Student: What is the target, and where does the binder sit on it?

Tutor: It is a DUF4279 domain-containing protein from Comamonas. The site consists mostly of beta strands, with a few adjoining loops, and mixes hydrophobic and charged side chains. All structures and binding changes here come from computation on predicted interfaces, not from measurement.

Student: The target sequence is: MLISVQIFMQGDSLHPQEITEQIGISPTYAYAMGEKWMTGQGAIRSRPTGLWRWGISDEYDDAALISIVKRFCQPLSLCACSISEISGVERTWIDIFICKEMAEGDSSEVAFNLDSVSLKALCALNLPLEFTTSVIRAKS

The starting minibinder, of 75 residues, is our first reference: MSVEERSRPQLFRDIVYAARELGMYKLLDKLLNSPNPVKVVVEGDRAYVYLVNENGEEELVLSLDVDDIPEEAEQ

In silico complex, binder last:
């Protein structure tokens, strides 16, 4: 089962380097609005908005949401700035992505839990929390 | 890490995030709100995402260029 806890920041006036400096965390990936990049087919594309994203992911058999949330919240709790009030950022949220791989005939249920300590740590960030849960067929 | 080296759950996460960044919200709503399991196929330079019903029938919901799926740095 994959568990991924990510913070997303999005905005047309977002400045990725300034966010990195304010938070003290190197992003998993980031770009400014209008930043150009080339596809493998040679097409030139432009970013429609700015993005800054960082998180923790695990895919071990004993992966637990509680453990990942603790590792996610710890460095963010050390941030001196208000994460929800960073200049140029229009939307900030946390996504908890959980994907279970199943074989044919397996249960389609996704089960996970949080304890009160992890919930308090998430609440202290004062950000919207989104859950993205899915079941995917195993490649056989 | 290339898309072919990723686990199916990791690849699907990265596709969902890429599709969101490309503004494919209606297709993602259909995909993520379905009770049916997902199937992901990478073929050539494209990734394809299907919903699989209880009869095993596959419905293509979205596809995107593999180059639109960013590689994540190792943690």
């Amino acid at each position: 089962m994959l568990i991924s806890v990510q913070i997303f920041m999005q905005g047309d006036s977002l400045h990725p380097q300034e966010i990195t400096e304010q938070i003290g965390i190197s992003p998993t990936y980031a770009y400014a609005m209008g930043e150009k990049w080339m596809t493998g087919q040679g097409a030139i594309r432009s970013r429609p908005t700015g993005l800054w994203r960082w998180g923790i992911s695990d895919e071990y058999d004993d992966a637990a949401l509680i453990s990942i949330v603790k590792r996610f919240c710890q460095p963010l709790s050390l941030c001196a700035c208000s994460i929800s009030e960073i200049s140029g950022v229009e939307r900030t949220w946390i996504d908890i992505f959980i994907c279970k791989e199943m074989a044919e005939g397996d249960s389609s249920e996704v089960a996970f839990n949080l304890d009160s300590v992890s919930l308090k740590a998430l609440c202290a960030l004062n950000l919207p929390l989104e859950f993205t849960t899915s079941v995917i067929r195993a490649k056989s | 890490m290339s898309v072919e080296e990723r686990s199916r759950p990791q690849l699907f996460r990265d596709i969902v995030y890429a599709a969101r960044e490309l503004g494919m919200y209606k297709l993602l709503d259909k995909l993520l709100n379905s009770p049916n399991p997902v199937k992901v196929v990478v073929e050539g330079d494209r990734a394809y995402v299907y919903l699989v019903n209880e009869n095993g029938e596959e419905e293509l919901v979205l596809s995107l260029d593999v180059d639109d799926i960013p590689e994540e740095a190792e943690q």

The first design mutates leucine 32 to phenylalanine in the binder's second helix, where the leucine rests against target Thr132. What happens?

Tutor: Predicted affinity stays about the same. Phenylalanine also lies against Thr132, so the larger ring seems to fit without adding much. The reference keeps leucine.

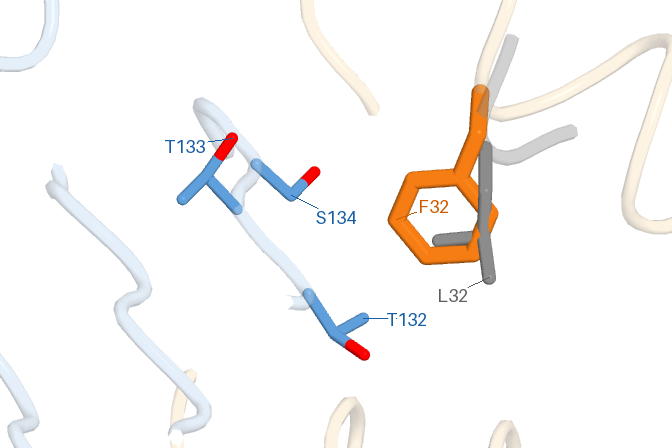
Leucine 32 to phenylalanine near target Thr132, Thr133 and Ser134, with the old side chain gray, the new one orange and target residues blue. The close-ups each come from a single predicted structure, whose polar contacts are dashed; only those that persist from model to model count as bonds in the text.

Student: Binder Ser7, in a loop, hydrogen bonds to target Glu59. What about serine 7 to glutamine?

Tutor: Predicted affinity decreases. Glutamine finds no lasting partner, and binder Val40 loses contact with target Ile136, although binder Glu21 gains a salt bridge to target Arg53. Serine's short reach probably places its hydroxyl where a longer amide cannot substitute.

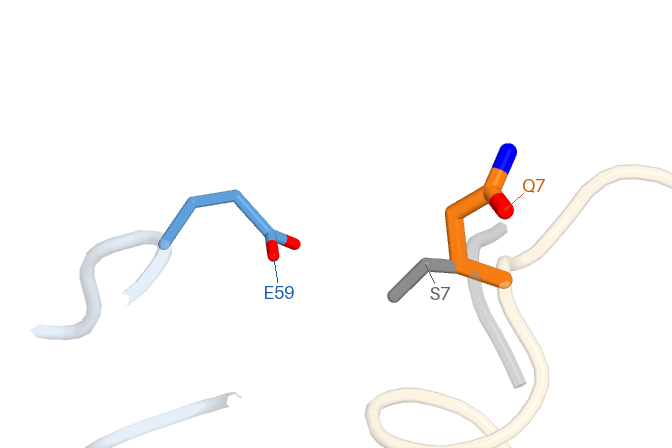
Serine 7 to glutamine beside target Glu59.

Student: In another binder loop, Asp68 forms a salt bridge with target Arg45. How does aspartate 68 to glutamate fare?

Tutor: There is little change in predicted affinity. Glutamate keeps the salt bridge, suggesting that this pairing can accommodate an extra methylene group.

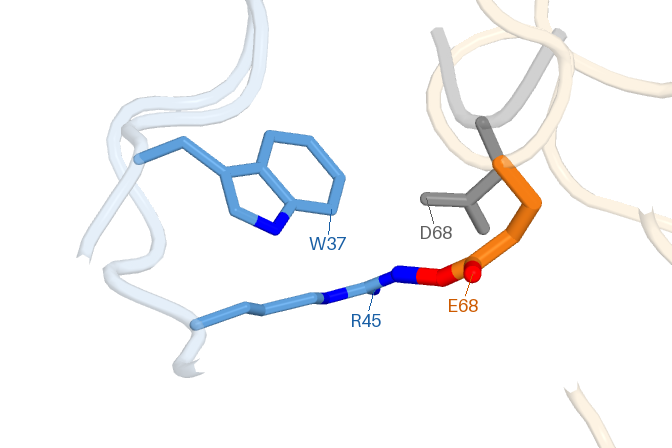
Aspartate 68 to glutamate near target Trp37 and Arg45.

Student: And aspartate 68 to asparagine, which removes the charge facing target Arg45?

Tutor: Predicted affinity again holds level. Asparagine only grazes target Trp37 and Arg45, while binder Tyr17 picks up contact with target Arg53. The salt bridge appears dispensable, perhaps because water competes for both charges.

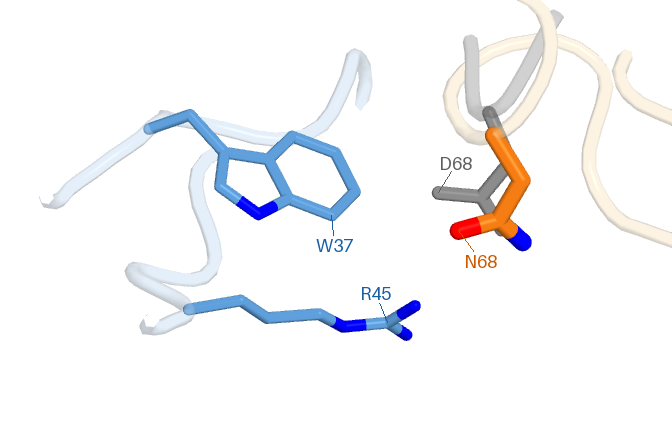
Aspartate 68 to asparagine near target Trp37 and Arg45.

Student: Gln10, in the binder's first helix, lies against target Leu2. What does glutamine 10 to methionine do?

Tutor: It leaves predicted affinity essentially unchanged. Methionine brushes target Leu2 and Glu59, and binder Glu72 loses its contacts with target Thr28 and Arg53. Being similarly long and flexible, methionine may fit the space glutamine occupies.

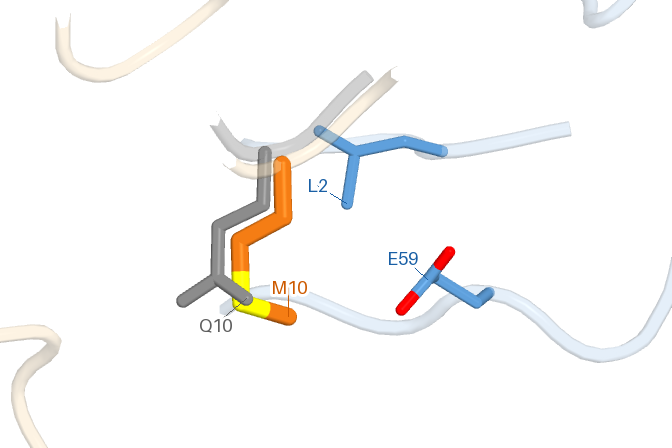
Glutamine 10 to methionine beside target Leu2 and Glu59.

Student: At that same contact with target Leu2, what about glutamine 10 to leucine?

Tutor: Predicted affinity decreases sharply. The binder can no longer be placed reliably, so there are no new contacts to interpret. Since methionine is tolerated, leucine's branching closer to the backbone is a likelier cause than its hydrophobicity.

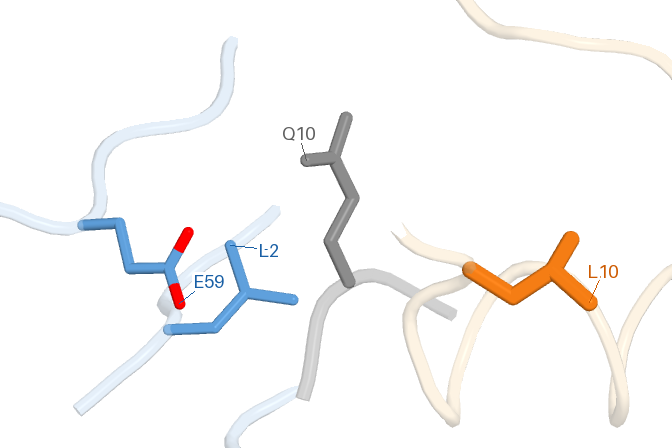
Glutamine 10 to leucine, overlaid on the reference pose, with target Leu2 and Glu59.

Student: Binder loop residue Glu72 touches target Thr28 and forms a salt bridge with target Arg53. What follows from glutamate 72 to aspartate?

Tutor: Predicted affinity is much as before. The shorter acid makes no consistent contact with the target, which suggests that glutamate's interactions contribute little overall.

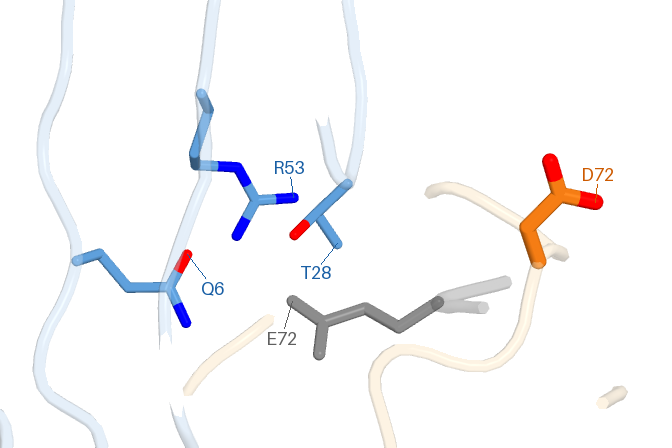
Glutamate 72 to aspartate with target Gln6, Thr28 and Arg53.

Student: Glutamate 72 to glutamine keeps the length but removes the charge that pairs with target Arg53. Does that matter?

Tutor: Not appreciably for predicted affinity. Glutamine only skims target Thr28, and binder Arg13 loses its hydrogen bond to target Ser4. A negative charge seems optional here too.

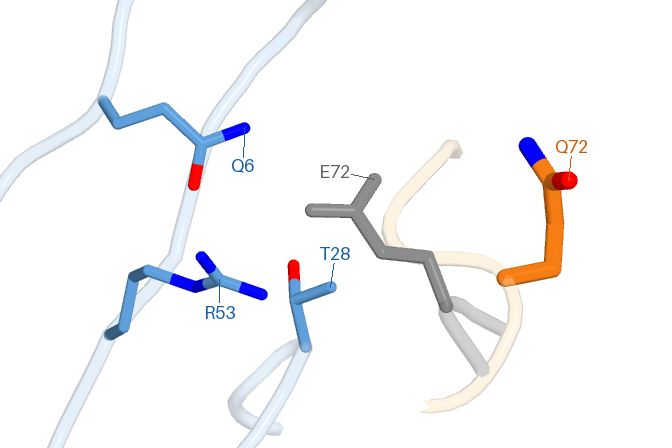
Glutamate 72 to glutamine with target Gln6, Thr28 and Arg53.

Student: Arg20, in the binder's first helix, makes only glancing contact with target Phe8, Asp95 and Thr132. What about arginine 20 to asparagine?

Tutor: This mutation decreases predicted affinity. Asparagine has no stable contact, and binder Pro37 parts from target Val135, though binder Glu21 gains a salt bridge to target Arg53. Arginine's reach and positive charge near the acidic Asp95 may matter more than its light contacts suggest.

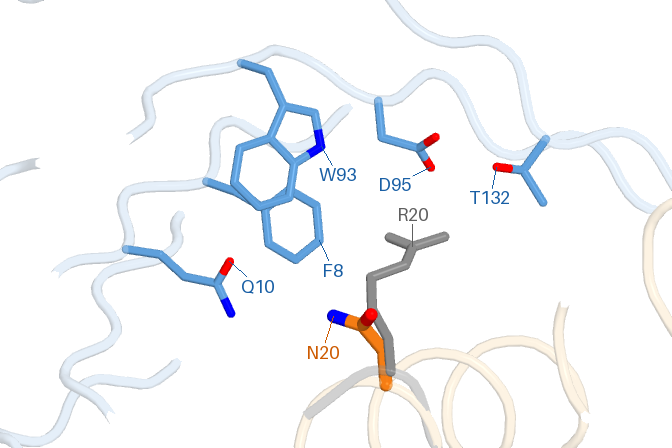
Arginine 20 to asparagine with target Phe8, Gln10, Trp93, Asp95 and Thr132.

Student: Val38, in the binder's first strand, makes backbone hydrogen bonds with target Val135 and Arg137, and its side chain meets target Ile136. What does valine 38 to isoleucine give?

Tutor: Predicted affinity increases, and this design becomes the reference. Isoleucine preserves the strand pairing and the Ile136 contact, while binder Pro37 and Val40 lose their contacts with target Val135 and Ile136, respectively. The contacts alone do not explain the gain. Possibly the extra carbon fills space better while retaining the beta branching that suits a strand.

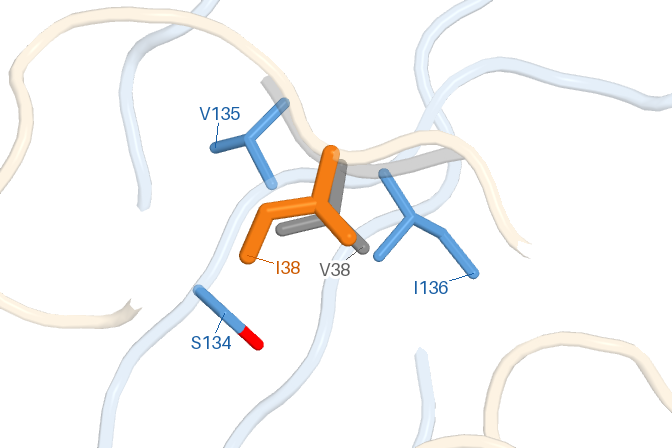
Valine 38 to isoleucine beside target Ser134, Val135 and Ile136.

Student: With Ile38 in place, binder Asp68 still pairs with target Arg45. How about aspartate 68 to tyrosine?

Tutor: Predicted affinity hardly moves, so aspartate stays. The ring settles against target Trp37, but the salt bridges to Arg45 from both this position and binder Asp65 disappear. Aromatic packing may roughly offset the lost charge pairing.

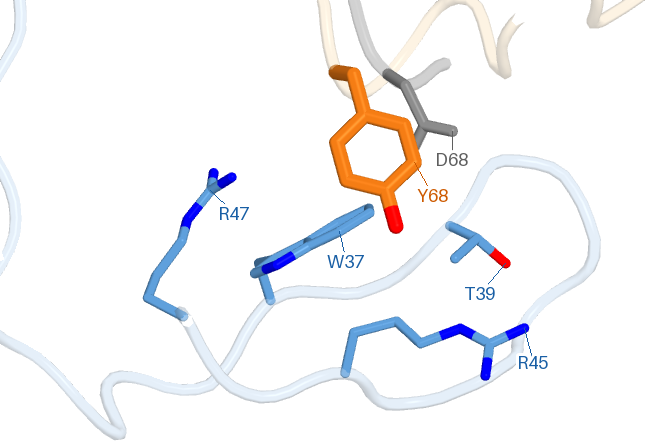
Aspartate 68 to tyrosine with target Trp37, Thr39, Arg45 and Arg47.

Student: Val49, in the binder's second strand, has no persistent contact with the target. What happens with valine 49 to leucine?

Tutor: Predicted affinity increases, making this design, with Ile38 and Leu49, the reference. Leucine does not engage the target either. Elsewhere, binder Phe12 gains contact with target Cys99, binder Val40 regains target Ile136, and binder Asp67 adds a backbone hydrogen bond to target Trp37. The effect is probably indirect, with altered packing inside the binder adjusting its binding face.

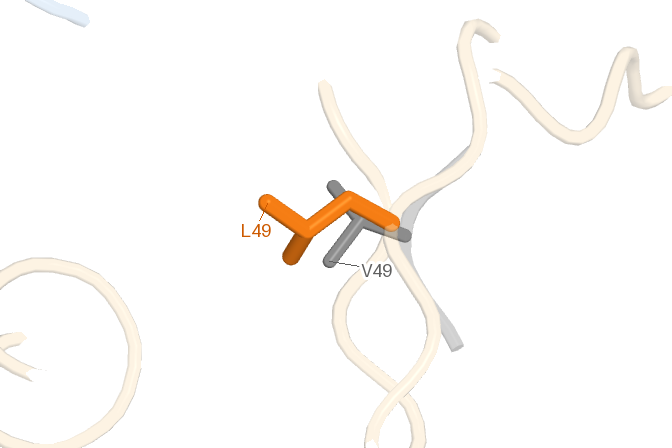
Valine 49 to leucine, with no target residue near enough to show.

Student: Returning to binder Gln10 and its contact with target Leu2, what does glutamine 10 to asparagine do?

Tutor: It brings a large decrease in predicted affinity, and no dependable bound arrangement emerges. Keeping the amide is evidently not enough. Asparagine and leucine both branch at the gamma carbon, whereas glutamine and methionine do not, so the position may need a longer side chain that is slender near the helix.

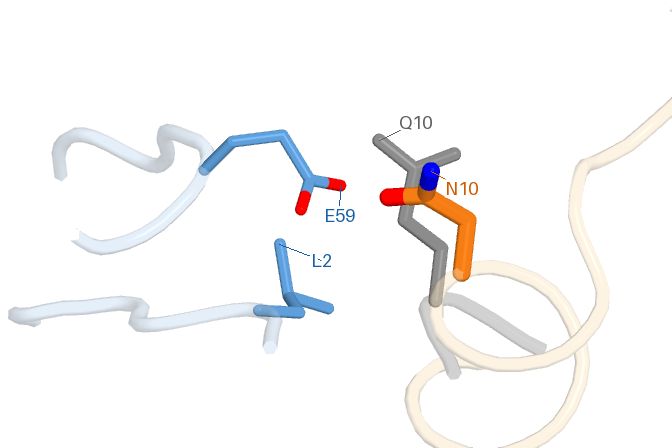
Glutamine 10 to asparagine, overlaid on the reference pose, with target Leu2 and Glu59.

Student: Phe12, in the binder's first helix, sits against target Phe97, Cys99, Ser134 and Ile136. What about phenylalanine 12 to alanine?

Tutor: Predicted affinity decreases greatly. Alanine scarcely reaches Phe97, Cys99 and Ile136. Binder Tyr17, Leu32 and Val40 also lose contact with target Gln6, Thr132 and Ile136, respectively. The ring likely anchors the helix on this largely hydrophobic patch, which a methyl group cannot cover.

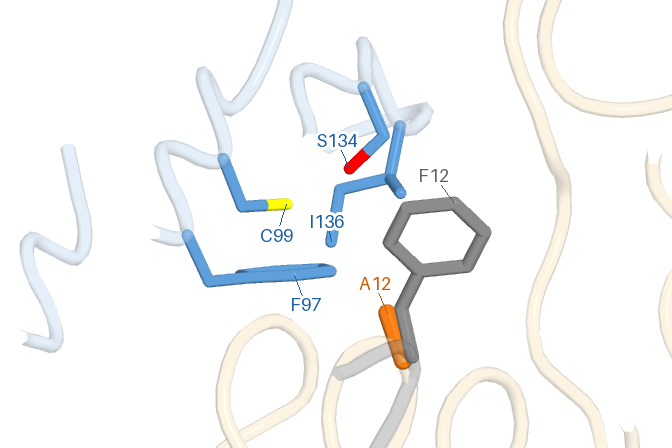
Phenylalanine 12 to alanine with target Phe97, Cys99, Ser134 and Ile136.

Student: In the reference, binder Glu72 still meets target Thr28 and Arg53. How does glutamate 72 to valine turn out?

Tutor: The decrease in predicted affinity is large. Valine lies against target Gln6 instead. Binder Arg13 loses its hydrogen bond to target Ser4, and target Arg53 loses contact with binder Tyr17 while pairing with binder Glu21. Aspartate and glutamine give up the salt bridge harmlessly in the starting design, so the likelier problem is a hydrophobic, branched residue shifting the loop and disturbing its neighbors.

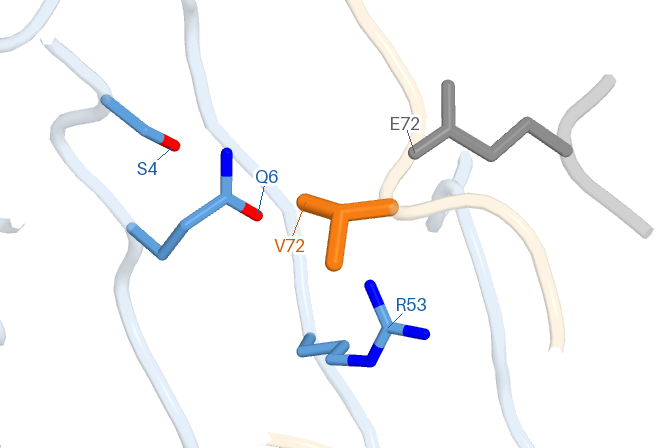
Glutamate 72 to valine, with the earlier binder overlaid on the new pose, near target Ser4, Gln6 and Arg53.

Student: What about aspartate 68 to tyrosine now that the reference carries Leu49? The aspartate still has its salt bridge to target Arg45.

Tutor: This time predicted affinity decreases. Tyrosine rests on target Trp37 and hydrogen bonds to Arg45, but binder Glu21 loses its hydrogen bond and packing with target Tyr29. Accommodating the ring may cost contacts elsewhere, so a mutation that is neutral in one background need not be in another.

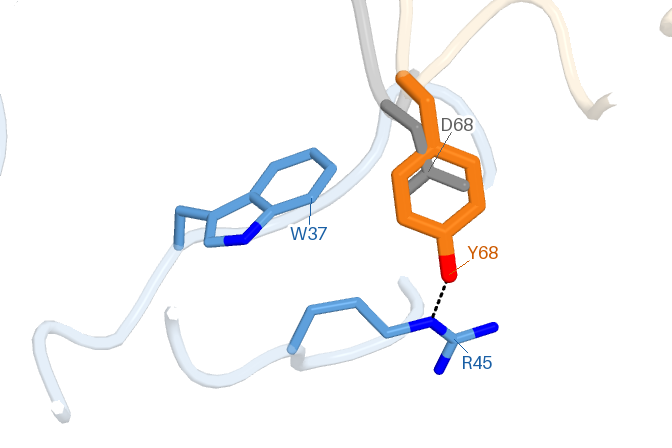
Aspartate 68 to tyrosine beside target Trp37 and Arg45.

Student: Which design is best overall?

Tutor: The one combining valine 38 to isoleucine with valine 49 to leucine, whose predicted affinity is far above that of the start. Its sequence is: MSVEERSRPQLFRDIVYAARELGMYKLLDKLLNSPNPIKVVVEGDRAYLYLVNENGEEELVLSLDVDDIPEEAEQ

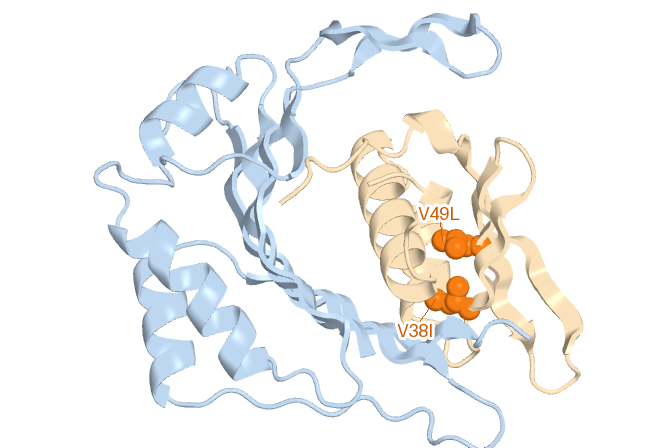
The final complex, with the target pale blue, the binder pale orange and the mutated side chains, Ile38 and Leu49, as orange spheres.

Student: So what does this target want from a binder?

Tutor: The predictions favor a helix laid across the target's strands, with a large hydrophobic side chain like Phe12 covering the patch around target Phe97 and Ile136. In that region they favor a short hydrogen bond donor at binder position 7, a long, flexible residue such as glutamine or methionine at 10, and arginine at 20, which pairs with target Asp95 in the final design. Binder Arg13 and Tyr17 also make broad contact, though no mutation tests them.

The predictions also favor a binder strand paired with the backbone of target Val135 and Arg137, with isoleucine at binder position 38 and leucine at 49, away from the interface. The charges at binder positions 68 and 72 seem optional, but acids or amides are the safer choices there. The things to avoid are shrinking Phe12 or Arg20, lengthening Ser7, leucine or asparagine at 10, valine at 72 and, once Leu49 is present, tyrosine at 68.